An arginine-rich surface poses a double chemical problem: each arginine ends in a positive charge that needs water or a polar partner, yet its long stem and flat guanidinium group also offer surfaces to pack against. The site on this target, a YlxR domain-containing protein from Nesterenkonia, is crowded with arginines, many of them on loops. All structures and binding outcomes here are computed predictions, not laboratory measurements.

Target sequence: MVPVRTCVGCRRRVEQGDVVRLALAPEAAEPDVDRSPGRRREASQPGRVVVDAAGRMPGRGAWIHPEQECFDTAVRRKAFSRAFRRPVSVESLSFDDVEAAARSRRRS

Starting design, a minibinder of 65 residues: QDEDLYYKEIVYQLSDDVFVFFDYAYNGIIEVNILIGGKKGYQYIFYATEDVKKKVKEIVKEILQ

Folding the sequences together gives this model.
């Protein structure tokens, strides 16, 4: 069974091969934060959303069709913050980046 | 991948701009995320054996105070 993902733009459930993974860019190193259960973690800066073309970046991801309508809908509805469960910035994320990632997968 | 880490999710919208997410991980951890106005996020990690609903209710009251 292939993984099924929900597109953050159109909200349809589709096979993973039809969508592009987005992830949060690594943050600059900070003093150690204990991630033990029961501890609070407060995000001091919005996470920067980037394309994860290889699908190998750690952490929670989001998935989107490489289609302009899905991208525009996700931006308009502010779907990225809900998908990542935290404040995020998409100012450095473009549809061209998403489309390029979809095309580069075909070369592998 | 990342969505493969969770077998269940519950989302509560407490107001127009306040969301509380409960994400149940396969490893027995419950991740709780509170998102306010798209600008503040809080994450708490619990063992699934805890009374998570009660603890989160208290946390939310304190945050929204």
């Amino acid at each position: 069974m292939v993984p099924v993902r929900t597109c953050v733009g159109c909200r349809r459930r589709v096979e993973q091969g039809d969508v592009v993974r987005l992830a949060l860019a690594p943050e600059a190193a900070e003093p150690d934060v204990d991630r033990s259960p029961g501890r609070r973690r407060e995000a001091s800066q919005p996470g920067r959303v980037v394309v994860d073309a290889a699908g190998r970046m750690p952490g929670r991801g989001a998935w989107i069709h490489p289609e302009q309508e899905c991208f525009d809908t996700a931006v308009r509805r502010k779907a990225f913050s809900r998908a990542f469960r935290r404040p995020v910035s998409v100012e450095s994320l473009s549809f061209d980046d998403v489309e390029a990632a979809a095309r580069s997968r075909r070369r592998s | 991948q990342d969505e493969d880490l969770y077998y269940k999710e519950i989302v509560y919208q407490l107001s127009d701009d306040v969301f509380v997410f409960f994400d149940y991980a396969y490893n027995g951890i419950i991740e709780v995320n509170i998102l306010i106005g798209g600008k503040k996020g809080y994450q708490y990690i619990f063992y699934a054996t805890e009374d998570v609903k009660k603890k989160v209710k208290e946390i939310v009251k304190e945050i929204l105070q």

At the start, the binder's N-terminal loop pairs Asp2 with target Arg21, and Glu3 and Asp4 with target Arg5. On the binder's sheet, Glu9, Asp23 and Glu31 share salt bridges to target Arg60 and Arg85, while Phe19, Phe21 and Leu35 gather around target Arg82. The fourth strand runs alongside target Arg39 to Glu42. Substitutions are always in the binder, and each variant is built from and compared with the incumbent, the best design so far.

## Variant 1: positions 41 and 44

Gly41Ser with Tyr44Glu leaves the predicted hold on the target tighter than the starting design's. On the fourth strand, Gly41 only grazes the target, whereas Ser41 makes a backbone hydrogen bond with target Ala43 and rests against target Arg86. Glu44 preserves the packing on target Arg39 and Arg40 and adds a salt bridge to the latter. Either substitution may be responsible, and both carry forward.

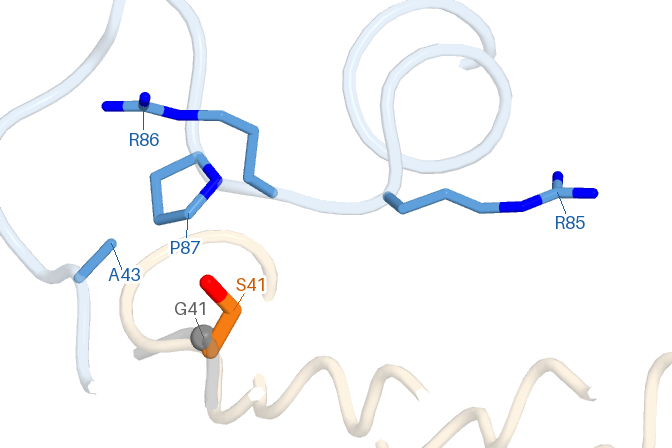
Gly41Ser beside target Ala43 and Arg86, with the old side chain gray, the new one orange and target residues blue. In every panel, a dashed line is a polar contact in that particular model; a bond that most other predictions lack is treated as absent in the text.

## Variant 2: positions 19, 35 and 41

The Phe19Glu, Leu35Ile and Ser41Gly variant is predicted to associate less readily than the incumbent. Glu19 gains a salt bridge to target Arg82, but Ile35 trades that arginine for target Arg85. Gly41 loses target Arg86 while keeping the backbone bond, which therefore does not require serine. Lost packing may outweigh the new charge pair.

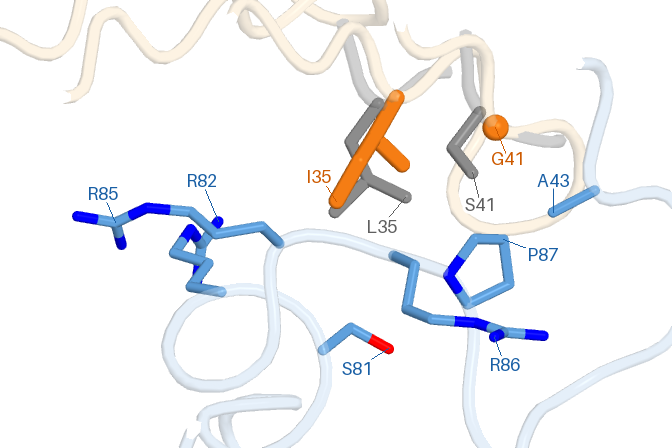
Leu35Ile and Ser41Gly among target Ala43, Arg82, Arg85 and Arg86.

## Variant 3: positions 44 and 45

If Glu44Tyr and Ile45Tyr go ahead, the incumbent is expected to be outperformed as a binder. The restored Tyr44 lies against target Arg40 without a salt bridge. Tyr45 keeps target Arg35 but gives up isoleucine's contacts with target Pro37 and Gly38. Elsewhere, binder Ile29 picks up target Pro37, and binder Asp2 pairs with target Arg35. This mixed exchange does not clearly explain the gain. Both substitutions carry forward.

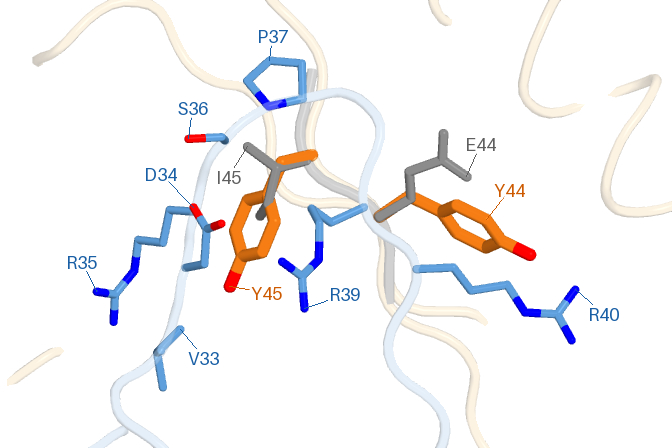
Glu44Tyr and Ile45Tyr along target Arg35, Pro37, Arg39 and Arg40.

## Variant 4: positions 21 and 44

Phe21Gly with Tyr44Ile leaves the modelled hold far looser than the incumbent's. No reliable bound arrangement emerges, so only the old contacts can be read. Phe21, on the second strand, lies against target Arg82 and Arg85, and Tyr44 against target Arg40. Removing both rings probably strips away useful packing, and glycine may also destabilize the strand.

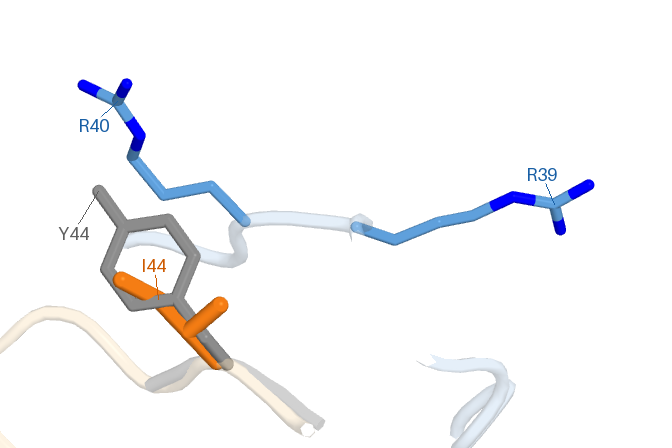
Tyr44Ile next to target Arg39 and Arg40.

## Variant 5: positions 4 and 50

The Asp4Glu and Glu50Arg variant is computed to associate far less readily than the incumbent. Glu4 keeps the charge of Asp4 but loses its salt bridge to target Arg5, suggesting that reach matters in this loop. Position 50 goes from brushing target Pro37 to having no lasting contact, and its new positive charge may be unwelcome near so many arginines.

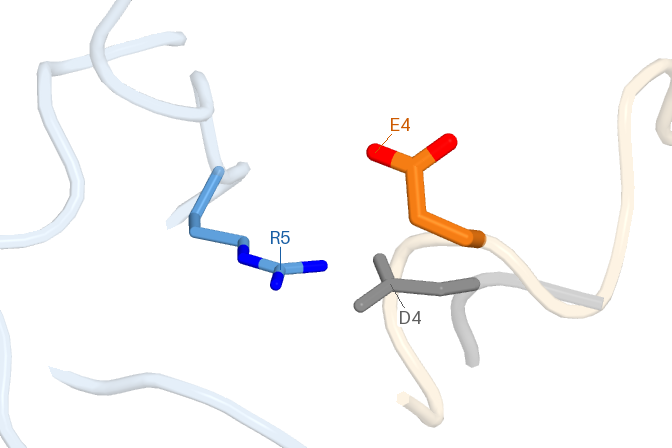
Asp4Glu with target Arg5.

## Variant 6: positions 9 and 43

If Glu9Ile and Gln43Arg go ahead, the incumbent is predicted to remain much the better binder. The variant cannot be placed with confidence. Isoleucine cannot replace the first-strand salt bridge from Glu9 to target Arg85. Gln43 pairs backbone to backbone with target Arg41, so arginine here plausibly brings like charges together.

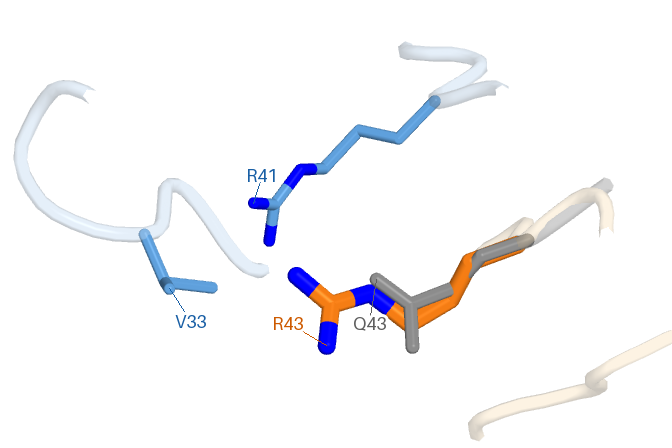
Gln43Arg near target Val33 and Arg41, with the variant laid onto the incumbent's pose.

## Variant 7: positions 29 and 45

Ile29Pro with Tyr45Glu makes the predicted grip much looser than the incumbent's. Pro29 loses the packing on target Pro37 and, lacking a backbone amide hydrogen, may disturb the third strand. Glu45 makes a backbone bond to target Gly38, but tyrosine's packing on target Arg35 is gone and no salt bridge replaces it.

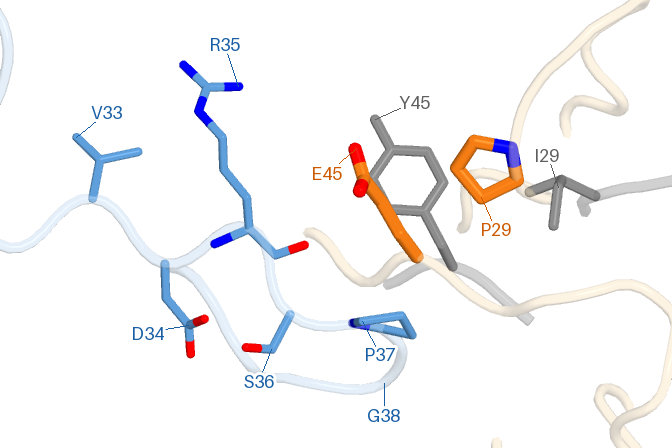
Ile29Pro and Tyr45Glu by target Arg35, Pro37 and Gly38.

## Variant 8: positions 4, 21 and 35

The Asp4Glu, Phe21Asp and Leu35Trp variant is expected to associate far less readily than the incumbent. Its position on the target is uncertain. Phe21 and Leu35 normally share target Arg82, and a small acid beside a bulky indole may fit that patch poorly. Asp4Glu, also present in variant 5, could contribute too.

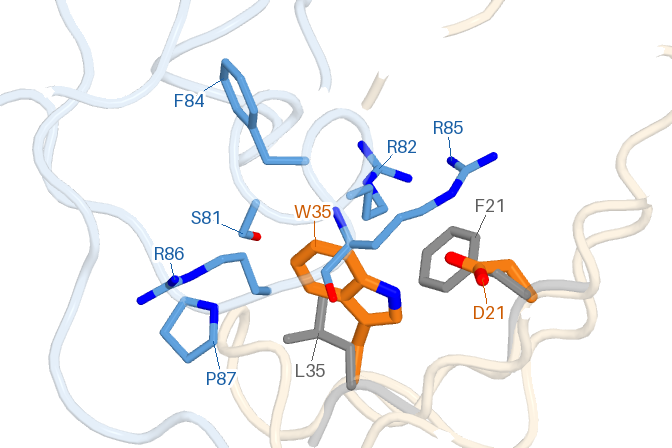
Phe21Asp and Leu35Trp near target Arg82, Arg85 and Arg86, with the variant laid onto the incumbent's pose.

## Variant 9: positions 19, 37 and 53

With Phe19Tyr, Gly37Ile and Lys53Phe in place, the incumbent is outperformed in predicted binding. Tyr19 keeps a ring against target Arg82. In a loop where glycine has no stable contact, Ile37 reaches target Lys78, whose hydrocarbon stem suits a nonpolar partner. Binder Leu35 also adds target Arg85, while position 53, in the helix, stays off the interface. The added packing is a plausible cause, though no substitution is isolated. All three carry forward.

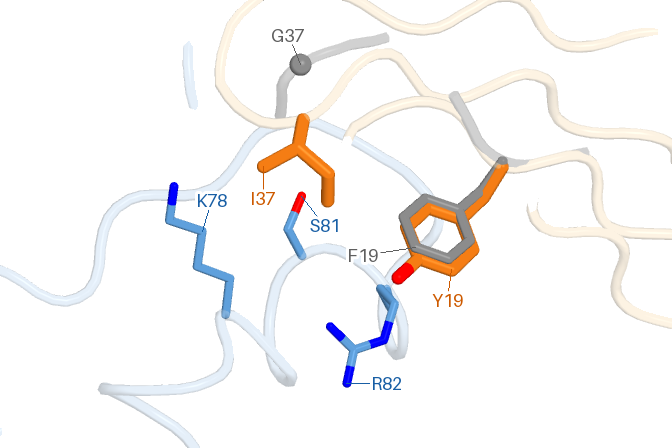
Phe19Tyr and Gly37Ile beside target Lys78, Ser81 and Arg82.

## Variant 10: positions 45 and 48

Tyr45Phe with Ala48Pro leaves the computed hold looser than the incumbent's. Phe45 still lies against target Arg35, and loop position 48 has no steady contact before or after. The missing hydroxyl or a stiffer loop could matter, but the local contacts do not settle it.

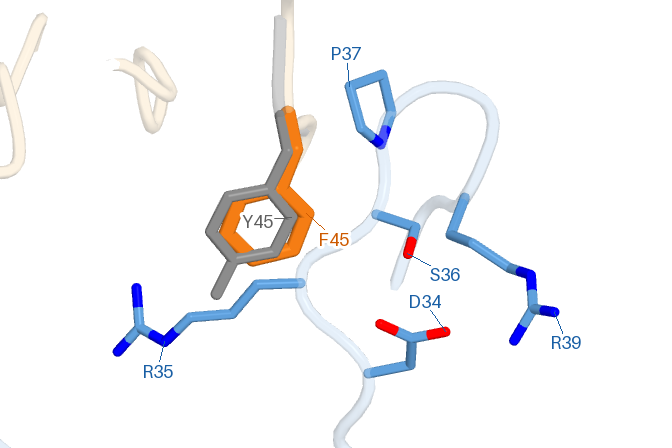
Tyr45Phe near target Arg35, Pro37 and Arg39.

## Variant 11: positions 35 and 45

The Leu35Phe and Tyr45Asp variant is predicted to associate much less readily than the incumbent. No dependable complex results. Leu35, on the third strand, fits among target Ser81, Arg82, Arg85 and Arg86, where a rigid ring may be awkward. Aspartate complements the charge of target Arg35 but offers little of tyrosine's packing surface.

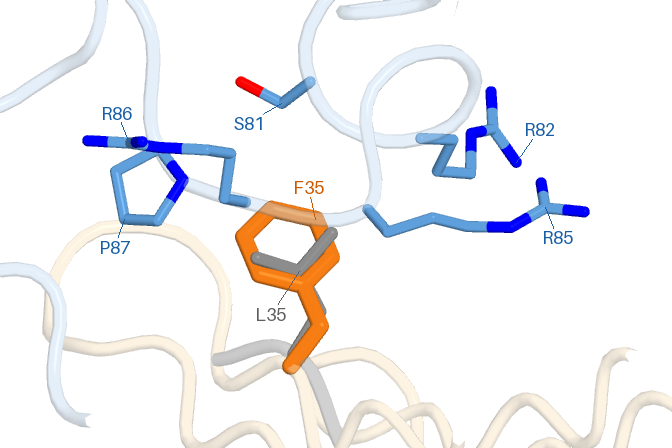
Leu35Phe among target Ser81, Arg82, Arg85 and Arg86.

## Variant 12: positions 1, 35 and 39

If Gln1Glu, Leu35His and Lys39Ile go ahead, the incumbent is expected to bind far better. Gln1 engages target Arg5, Arg21, Gly55 and Trp63, whereas Glu1 merely skims the tryptophan. His35 hydrogen-bonds to target Ser81 but loses target Arg82, and position 39 remains peripheral. Binder Glu3 also loses its salt bridge to target Arg21, so a weakened N-terminal anchor may be part of the cost.

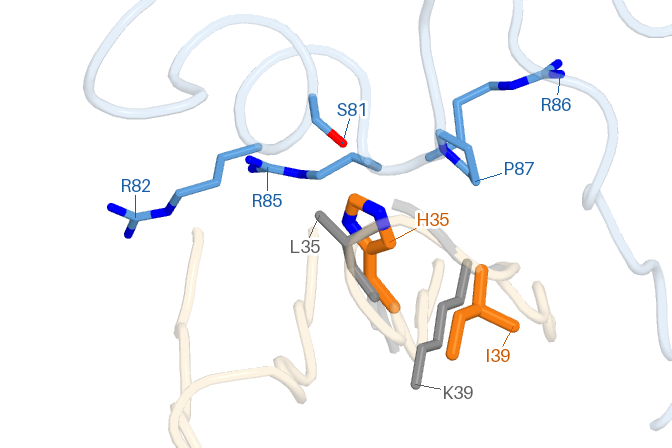
Leu35His and Lys39Ile near target Ser81, Arg82, Arg86 and Pro87.

## Variant 13: positions 1, 21 and 47

Gln1Tyr, Phe21Leu and Tyr47Ile leave the modelled hold far looser than the incumbent's. Tyr1 abandons glutamine's hydrogen bonds and only brushes target Arg85. Leu21 keeps that arginine but loses target Arg82, while Ile47 still meets target Pro37. The contacts point toward positions 1 and 21 without separating them.

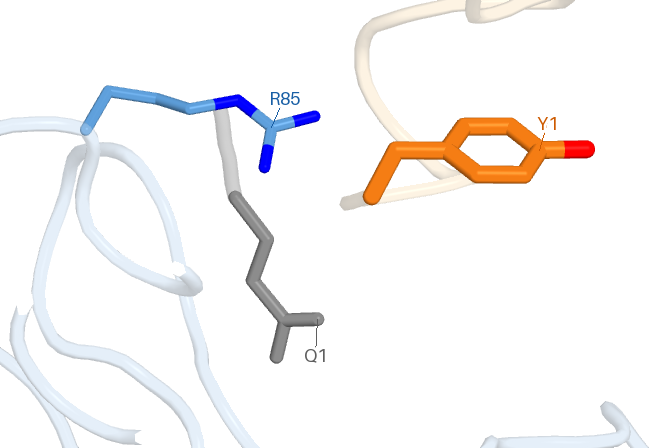
Gln1Tyr with target Arg85, the old binder laid onto the new pose.

## Variant 14: positions 2, 21 and 45

The Asp2Trp, Phe21Gln and Tyr45Met variant is computed to associate far less readily than the incumbent. Its new contacts cannot be assigned reliably. Target Arg35 is deprived of both the charge of Asp2 and the ring of Tyr45, and the ring against target Arg82 and Arg85 disappears too. Any of these losses could be costly.

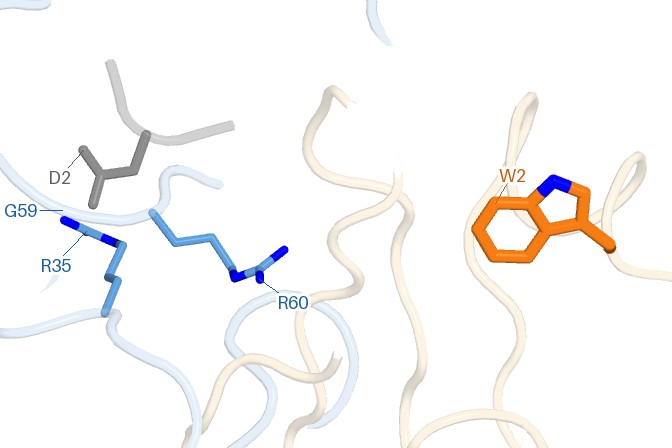
Asp2Trp near target Arg35, Gly59 and Arg60, with the variant laid onto the incumbent's pose.

## Variant 15: positions 2, 21 and 40

If Asp2Glu, Phe21Trp and Lys40Phe go ahead, the incumbent stays by far the better predicted binder. The variant finds no convincing placement. Phe40 cannot reproduce lysine's salt bridge with target Glu42. The other two substitutions preserve chemical class but add size, which may spoil the fit at target Arg35 and Arg82.

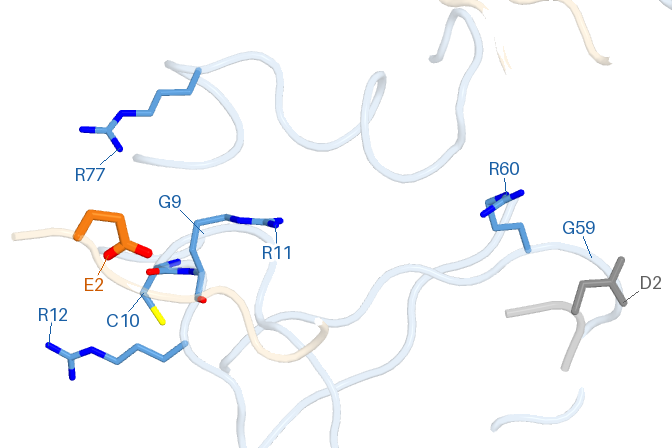
Asp2Glu near target Arg11, Gly59 and Arg60, with the variant laid onto the incumbent's pose.

## Variant 16: positions 33 and 45

Asn33Ile with Tyr45Phe leaves the predicted hold much looser than the incumbent's. Local contacts explain little: Ile33 retains target Arg85, and Phe45 retains target Arg35 while adding target Val33. Farther away, binder Gln1 loses target Arg5, Arg21 and Gly55, so the effect may be indirect.

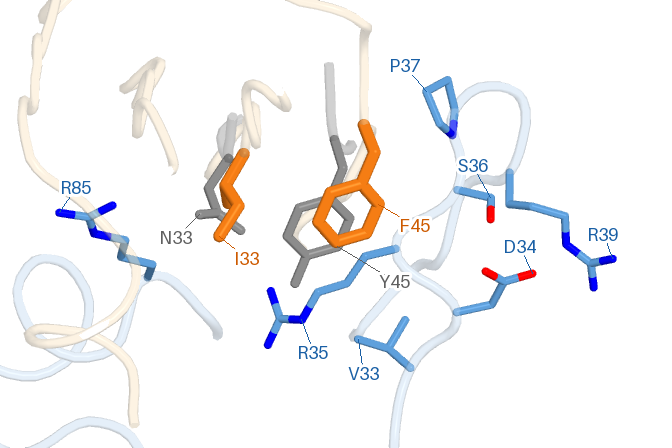
Asn33Ile and Tyr45Phe with target Val33, Arg35 and Arg85.

## Variant 17: positions 19 and 21

The Tyr19Gln and Phe21Asp variant is expected to associate far less readily than the incumbent. No trustworthy bound structure appears. Both second-strand rings that lie against target Arg82 are removed, and the result suggests that polar groups, even with a complementary charge, cannot stand in for them.

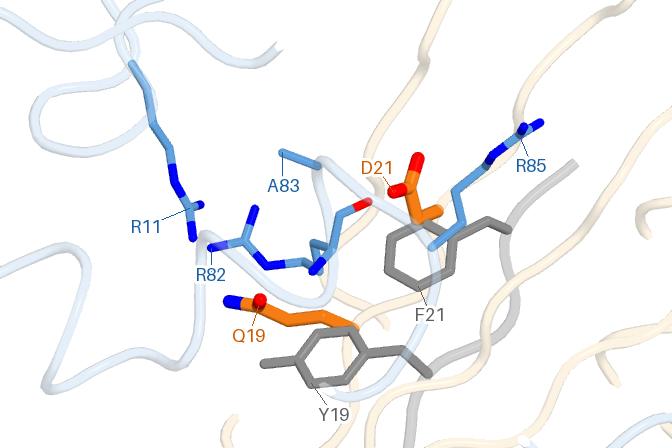
Tyr19Gln and Phe21Asp near target Arg82 and Arg85.

## Variant 18: positions 7, 18 and 23

If Tyr7Asp, Val18Thr and Asp23Glu go ahead, the incumbent is predicted to bind far better. Asp23 bridges both target Arg60 and Arg85, while the longer Glu23 keeps only the first. Positions 7 and 18 make no lasting target contact in either form, though they may support the binder's sheet. Binder Gln1 again loses its hydrogen bonds to the target.

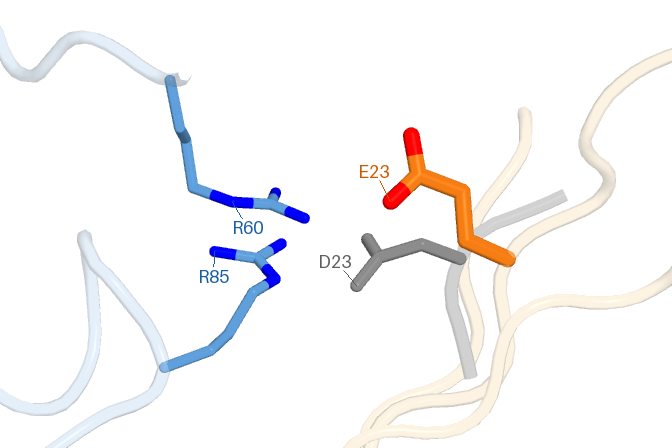
Asp23Glu with target Arg60 and Arg85.

## The resulting design

Variant 9 is the best overall, with a confidently modelled interface and far better predicted binding than the start. It carries Phe19Tyr, Gly37Ile, Gly41Ser, Ile45Tyr and Lys53Phe.

Final sequence: QDEDLYYKEIVYQLSDDVYVFFDYAYNGIIEVNILIIGKKSYQYYFYATEDVFKKVKEIVKEILQ

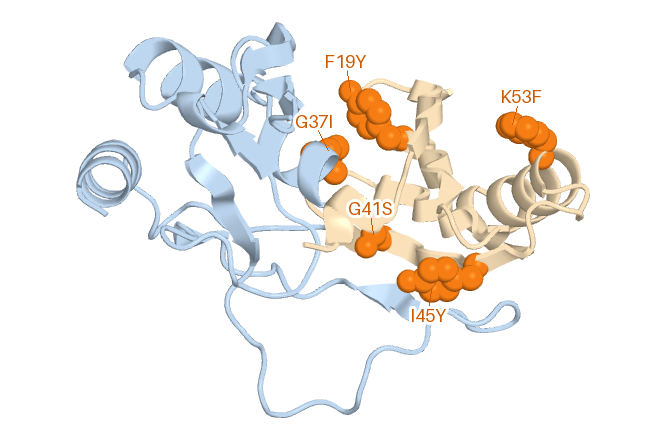
The whole final complex, with the target pale blue, the binder pale orange and side chains that differ from the start as orange spheres.

## What this target wants

The predictions favor a binder that meets arginine with both packing and well-placed acids. Since substitutions always come in groups, preferences at single positions remain inferences. The packing comes from aromatic rings at binder positions 19 and 21 and leucine at 35, around target Arg82 and Arg85, and from tyrosines at 44 and 45 against target Arg40 and Arg35. Binder Ile29, Ile37 and Ser41 extend this surface, and the fourth strand pairs its backbone with target Arg41 and Ala43.

The favored polar network keeps binder Gln1 followed by three acids, along with Glu9, Asp23 and Glu31 facing target Arg60 and Arg85, and Lys40 opposite target Glu42.

The predictions disfavor every variant that replaces binder Phe21, Leu35 or Tyr45, and every one that lengthens the aspartate at 2, 4 or 23. Added arginines, and glycine or proline in the second and third strands, also accompany weaker predicted binding. Although the target is rich in positive charge, the favored designs keep their rings at 19, 21 and 45 rather than trading them for more acids.